Designing an antibody against threonine aldolase

The target is a threonine aldolase from Hyphomicrobiales, possibly just one domain of it. The site is a mostly helical surface mixing charged and polar side chains with small nonpolar ones.

Target sequence: MIFSSDNWSGAAQFDAYFAGDLWLNLARHANAMAAHLAEGITASKTSRLAWQADTNEVFAILKKDVAAKLRQRGAIFYDWPVPQDLDGSLAPDEGLHRLVTSFATRADDVDLFVSAC

Starting antibody Fv: VH: EVQLQQSGTVLARPGTSVKMSCKASGYTFTKHAMHWVKQRPGQGLEWIGSINPKNGITNYKQKFKGKAKLTAVTSASTAYMEVNSLTNEDSAVYYCTRESGAGAFDYWGQGTLVTVSA VL: DIQMTQTTSSLSASLGDRVTIGCRASQDIGKLVNWYQQKPDGAVRLLIYYASLRRSGVPSRFSGSGSGTHFSLTISNLEQEDIGTYFCHQRFGLVVTFGSGTKLEIK

This is the structural model for those sequences.
């Protein structure tokens, strides 16, 4: 399972200049996987979203041991600086993480990620 | 929570125009396309078109080009549709609905009933 | 434009039944199909997106399947509140089309 901040971002924009059908359909796939991921995290016992997912980016609050387990299993995602409006709402053993889906993300990848949450 | 509140029932005469509204709340209005859908009595759902509130770009089903005009006022978080040259065939419920990033219509307004009578 | 065909215009079923509503696309659209329920009062809600992903808050008795050109919505263990009309919808490219709808009544 691989989620990467370097692979793809911003493709879900409604920009008419690059509105070819293939590009839109790839963006819709990535965004559907992000929605699926966000729903699984919301339903989990240990993890939650920092805010609503609208694109192929999901911002999740994970326990540090959960994040470490996911990285050990091959998940790639970044630590994200905690903004001031969330400061103090995270426990000392929690971190904010940016999860990114792409056109290559599979539903099985998402399910495997969520299973560790 | 996301809400789409549509303007009230319209009784209109043939040959006139109607402009209806869809006020959005609970999300960043410019991040989601707004779509409009027509439903005549006893009929299915028929897509009219969409607007991107960020840049004003519209897409229309061919039969509605020149018939419907979609606009958005970002400062009011409100989308509008104007239907011109009204006939009895324009008597319908009109829905606004928000598009998710995945391409689904995840929130719907309550509908605006338009009745065109002589 | 991509046509979405729902050949069954109405269904009548009993409480507790399992029903399947079909939808066929005129070309391969991958999984870019969504399903909506319209209640008798006209309220519309999203049930299934991306062919098989259930929206949060939708009961688990609703499931979707299919890929390419053939898609289905299955409602297991029918309840009285499931009365309404069910529409498939494609979001392949710029143009949107709906199926004609399948009206479900509980006898």

Residues are numbered sequentially along each chain, without an antibody numbering scheme. Every structure and outcome here is a computational prediction, and none is a laboratory measurement. Each round mutates the best design so far, called the template.

Round 1. Problem: What do light-chain Leu53Phe and Arg55Pro, both in CDR-L2, do to the starting design? Solution: They make a better predicted binder, which becomes the template. Leu53 lies against target Ala32 and His36; the broader Phe ring keeps both and also reaches Met33 and Ala107. Position 55 only grazes target Glu39 before and after, while light-chain Ser56 stops packing against it. Fuller nonpolar coverage plausibly explains the gain, though neither mutation is tested alone.

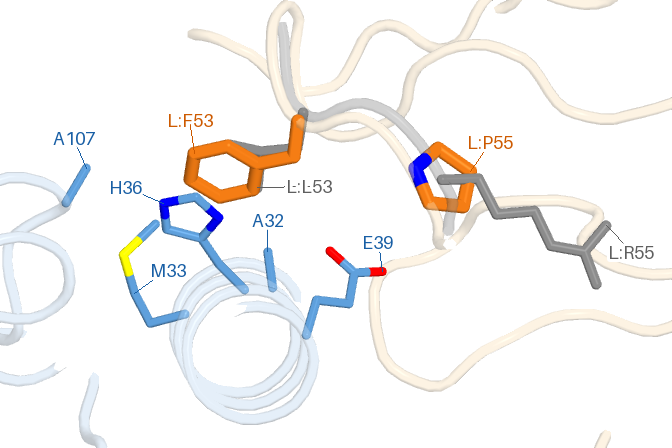
Light-chain Leu53Phe and Arg55Pro near target Ala32, Met33, His36, Glu39 and Ala107, with old side chains gray, new ones orange and target residues blue. In every panel, a dashed line is a polar contact in that particular model; only those that persist from model to model count as bonds in the text.

Round 2. Problem: How does heavy-chain Gly103Ile in CDR-H3 fare with light-chain Tyr49Ala in the framework? Solution: The pair is expected to hurt badly, and the template stays. No reliable binding arrangement emerges. In the template, Tyr49 rests on target Ala32, Ala35 and Glu39, and hydrogen-bonds to Glu39 and the His36 backbone. Alanine has neither the ring nor the hydroxyl for this. Isoleucine also adds bulk where Gly103 just brushes target Arg28.

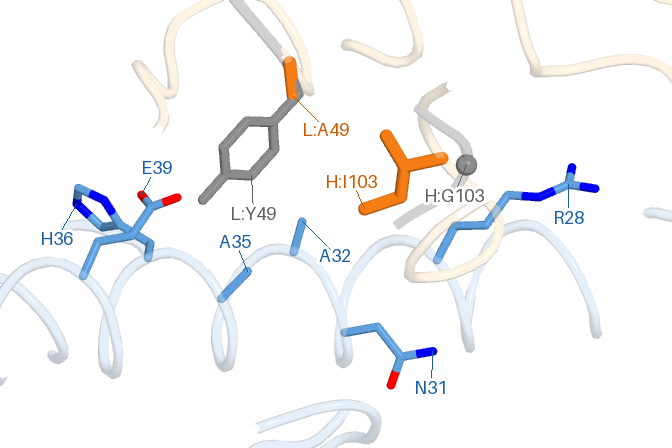
Light-chain Tyr49Ala and heavy-chain Gly103Ile, overlaid on the template's pose near target Arg28, Ala32, Ala35, His36 and Glu39.

Round 3. Problem: What about light-chain Tyr50Lys and Ser56Ala in CDR-L2? Solution: This is a far poorer predicted binder, so it is dropped. The model cannot place it with confidence. Tyr50 hydrogen-bonds to target His29 and covers His29, Ala32 and Met33, a patch that probably suits a flat ring more than a flexible, charged lysine. Ser56 has only a glancing contact with target Glu39 to lose.

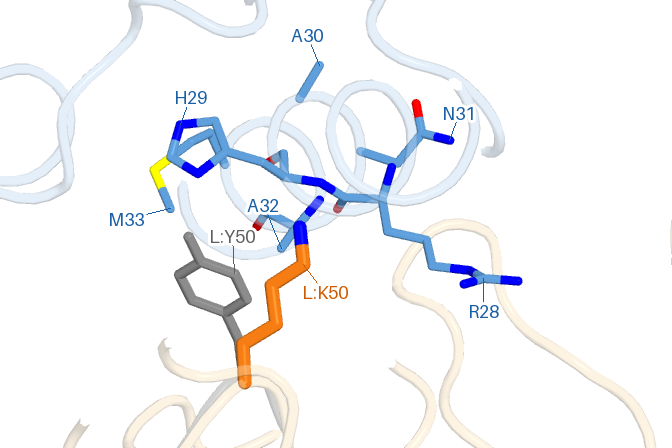
Light-chain Tyr50Lys, overlaid on the template's pose near target His29, Ala32 and Met33.

Round 4. Problem: What happens with light-chain Tyr49Ile and Tyr50Phe together? Solution: Predicted binding suffers greatly, and neither mutation is kept. The complex has no dependable pose. Both replacements can pack, but neither has a hydroxyl to hydrogen-bond with target Glu39, His36 or His29. Nonpolar bulk alone seems insufficient for this pair, although Phe50 by itself remains untested.

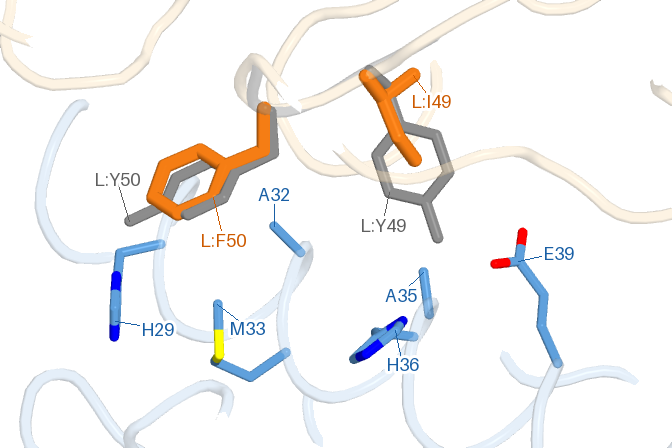
Light-chain Tyr49Ile and Tyr50Phe, overlaid on the template's pose near target His29, Ala32, His36 and Glu39.

Round 5. Problem: What comes of heavy-chain Gly101Ser in CDR-H3, with light-chain Gly30Glu in CDR-L1 and Leu94Ile in CDR-L3? Solution: Predicted binding is about the same, and the template stands. Ser101 keeps glycine's backbone hydrogen bond to target Asn31 and adds packing there. Ile94 only skims target Asp21 and Leu24, whereas Leu94 sits against Leu24. Position 30 makes no lasting contact either way. A small gain and loss may cancel.

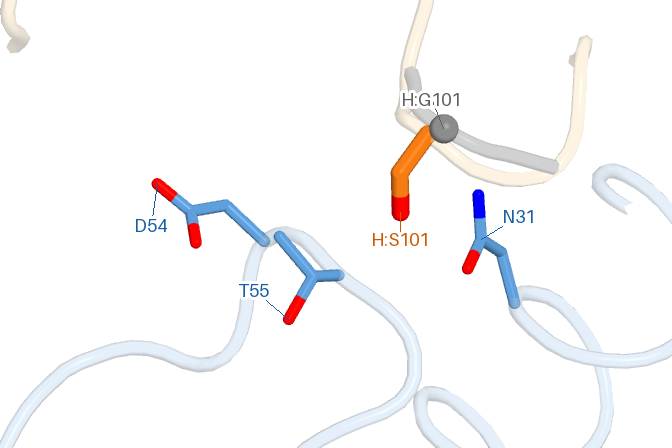
Heavy-chain Gly101Ser beside target Asn31, Asp54 and Thr55.

Round 6. Problem: How do light-chain Tyr49Ala and Tyr50Leu compare with the template? Solution: They give a much poorer predicted binder and are discarded. No convincing pose is found. Leucine might replace some packing on target Ala32 and Met33, but both rings are gone, along with the hydroxyls that can bond to the helix.

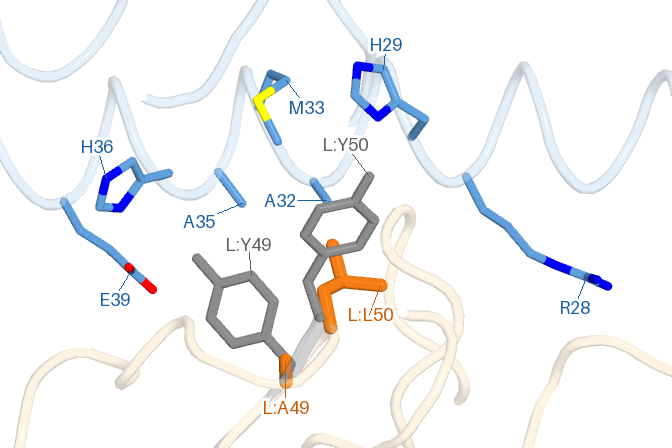
Light-chain Tyr49Ala and Tyr50Leu, overlaid on the template's pose near target His29, Ala32, Met33, Ala35 and Glu39.

Round 7. Problem: And if light-chain Tyr50Leu is paired with Tyr49Asp? Solution: This too is expected to hurt severely, leaving the template unchanged. Placement is again uncertain. Aspartate is short and would bring negative charge near target Glu39, where tyrosine donates a hydrogen bond. Since uncharged replacements also fare badly, losing the tyrosines is the simpler inference.

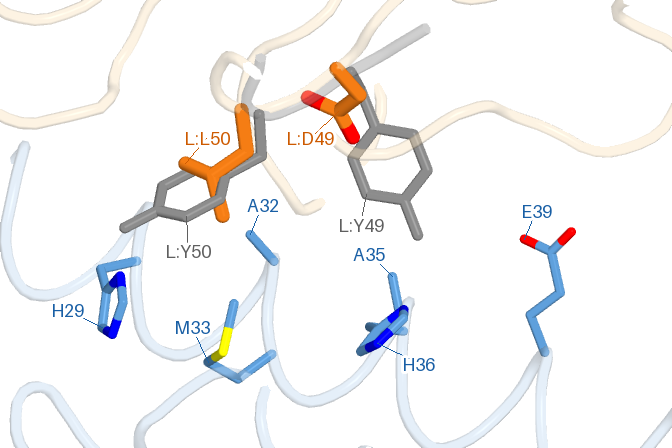
Light-chain Tyr49Asp and Tyr50Leu with target His29, Ala32, Ala35, His36 and Glu39.

Round 8. Problem: What is the effect of light-chain Tyr50Arg with Pro55Ser? Solution: The variant is a far poorer predicted binder and is set aside. It settles into no trustworthy pose. Arginine can donate hydrogen bonds, but probably cannot reproduce the ring's fit against target His29, Ala32 and Met33. Pro55 hardly meets target Glu39, though replacing it could loosen the loop.

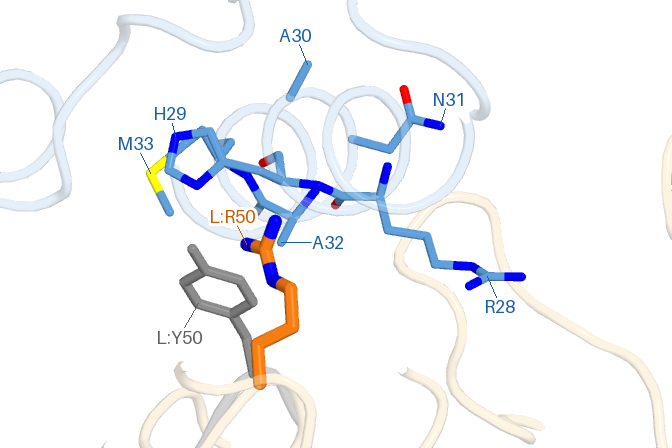
Light-chain Tyr50Arg, overlaid on the template's pose near target Arg28, His29, Ala32 and Met33.

Round 9. Problem: Where do light-chain Phe53Ile in CDR-L2, and Phe92Gln and Leu94Ile in CDR-L3, lead? Solution: They are expected to hurt considerably and are not kept. Ile53 retains target Ala32 and His36 but loses Met33 and Ala107, echoing the original leucine. Gln92 still lies against target Asn25, while Ile94 nearly loses Leu24. Light-chain Tyr49 stops packing on target Glu39. Heavy-chain Glu99 gains a salt bridge to target Arg28, which apparently cannot offset the thinner packing.

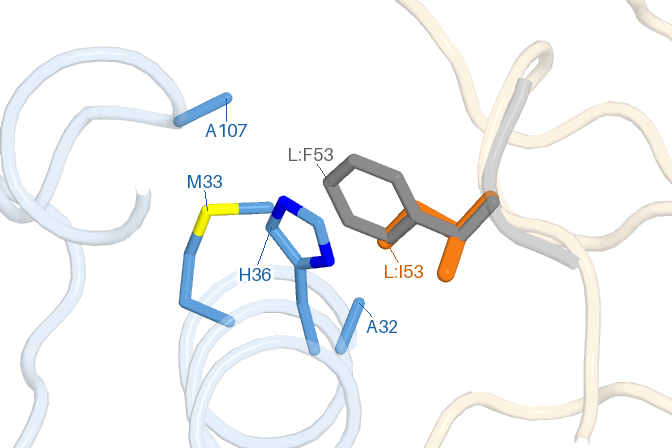
Light-chain Phe53Ile beside target Ala32, Met33, His36 and Ala107.

Round 10. Problem: How does the design respond to heavy-chain Ala102Phe in CDR-H3 and light-chain Arg54Tyr in CDR-L2? Solution: It becomes a much poorer predicted binder, so the template holds. No pose is well supported. Ala102 nestles against target Ala32, where a phenyl ring may not fit. Arg54 only brushes target Glu39, but its replacement could also contribute.

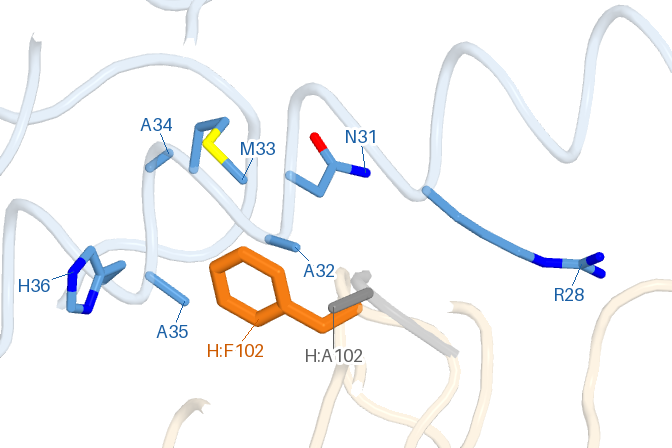
Heavy-chain Ala102Phe, overlaid on the template's pose near target Asn31, Ala32 and Ala35.

Round 11. Problem: What follows from light-chain Lys31Asp in CDR-L1, plus Val95Leu and Val96Thr in CDR-L3? Solution: The trio is expected to help, and all three enter the template. None of these positions holds a steady target contact before or after, so contacts do not explain the gain. Loop shape or overall charge might be involved.

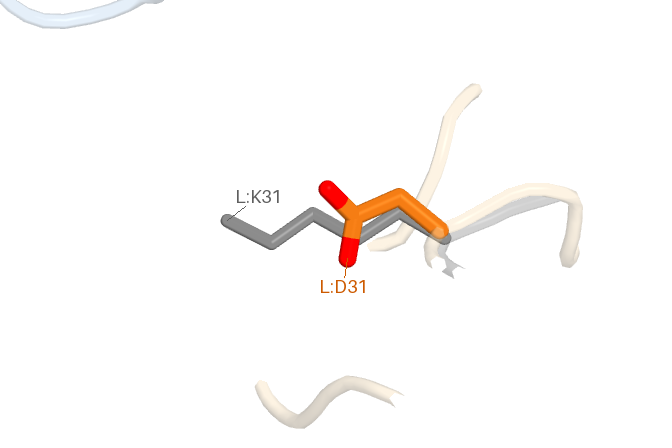
Light-chain Lys31Asp, with no target residue close enough to draw.

Round 12. Problem: What does heavy-chain Gly101Ser do alongside light-chain Leu32Ser in CDR-L1? Solution: The result is a better predicted binder and the new template. Ser101 again adds packing on target Asn31 while preserving the backbone hydrogen bond. Ser32 gives up leucine's contacts with target Asn25 and Arg28, and light-chain Tyr49 stops packing on target Ala32. Ser101 also appears in the unchanged outcome of round 5, so the credit is unclear, and contacts explain little.

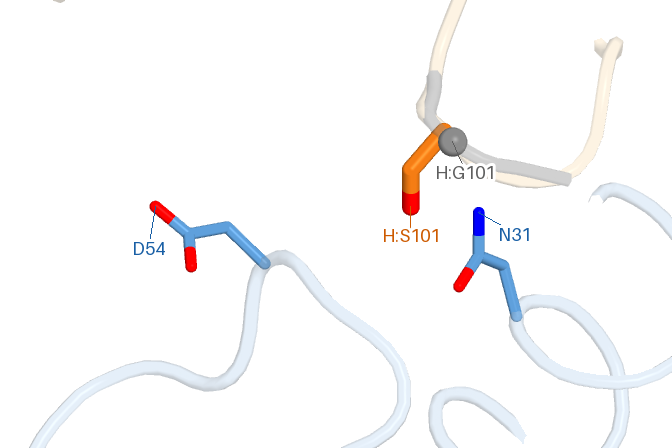
Heavy-chain Gly101Ser beside target Asn31 and Asp54.

Round 13. Problem: How does heavy-chain Gly103Ile fare with light-chain Phe92Tyr? Solution: Together they are expected to hurt greatly, and both are dropped. Ile103 presses on target Arg28, which glycine only grazes. Tyr92 keeps its packing on target Asn25 and adds a backbone hydrogen bond with Arg28. However, heavy-chain Ser101 trades both its contacts with target Asn31 for packing on Asp54, and light-chain Arg91 stops packing on Arg28. The added bulk may displace CDR-H3.

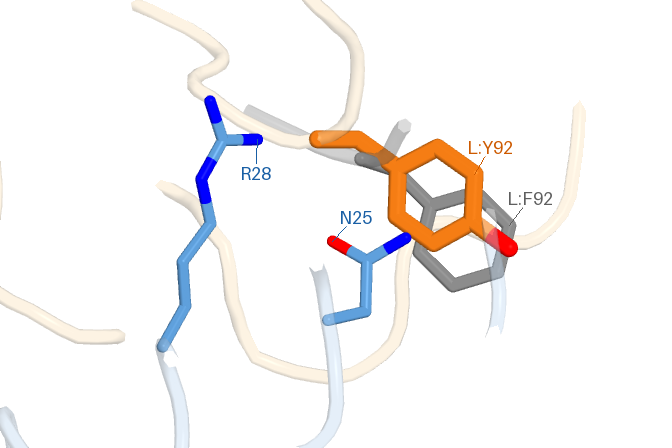
Light-chain Phe92Tyr beside target Asn25 and Arg28.

Round 14. Problem: What about heavy-chain Gly103Tyr with light-chain Tyr49Met? Solution: A far poorer predicted binder results, and the template remains. The model finds no secure placement. Methionine cannot replace Tyr49's hydrogen bonds to target Glu39 and the His36 backbone, and a ring at 103 may crowd target Arg28.

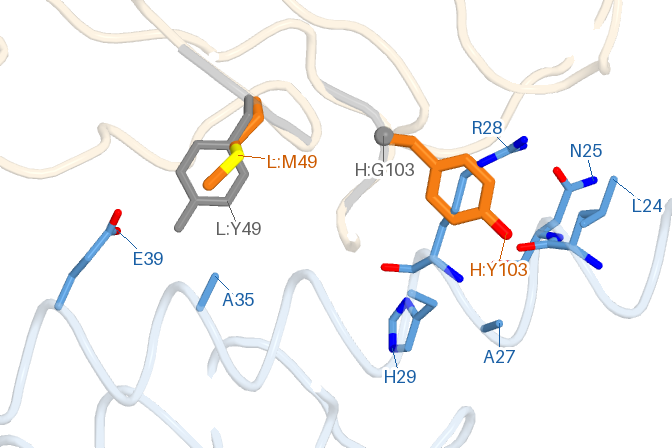
Heavy-chain Gly103Tyr and light-chain Tyr49Met, overlaid on the template's pose near target Arg28, Ala35 and Glu39.

The best design is the round 12 template, a far better predicted binder than the start, with a confidently modelled interface. It carries heavy-chain Gly101Ser and light-chain Lys31Asp, Leu32Ser, Leu53Phe, Arg55Pro, Val95Leu and Val96Thr.

Final sequence: VH: EVQLQQSGTVLARPGTSVKMSCKASGYTFTKHAMHWVKQRPGQGLEWIGSINPKNGITNYKQKFKGKAKLTAVTSASTAYMEVNSLTNEDSAVYYCTRESSAGAFDYWGQGTLVTVSA VL: DIQMTQTTSSLSASLGDRVTIGCRASQDIGDSVNWYQQKPDGAVRLLIYYASFRPSGVPSRFSGSGSGTHFSLTISNLEQEDIGTYFCHQRFGLLTTFGSGTKLEIK

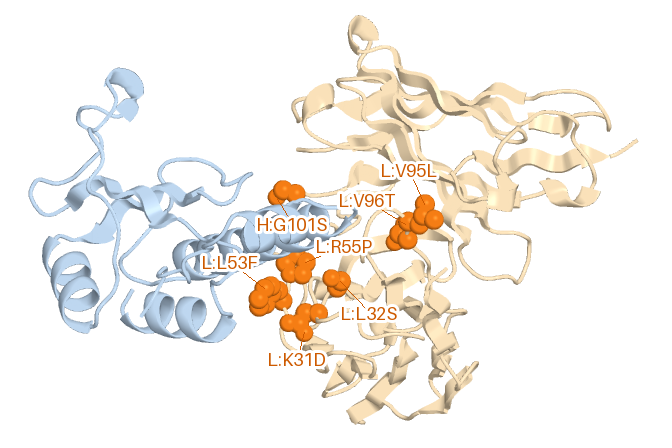
The whole final complex, with the target pale blue, the antibody pale orange and side chains that differ from the start as orange spheres.

What does this target want? The predictions favor three light-chain aromatic residues along its helix: Tyr49 bonding to target Glu39 and the His36 backbone, Tyr50 bonding to His29 and covering Ala32 and Met33, and Phe53 reaching Met33 and Ala107. Light-chain Arg91, Phe92 and Gly93 hold target Asn25 and Arg28 through packing and backbone hydrogen bonds, despite Arg91 sharing Arg28's charge. Heavy-chain Glu99 and Lys31 supply salt bridges to target Arg28 and Asp54, respectively, and small residues at heavy-chain 101 to 103 let CDR-H3 approach target Asn31 and Ala32. The predictions disfavor replacing either tyrosine, shrinking Phe53, or adding bulk at heavy-chain 102 or 103, though each is tested only alongside other mutations.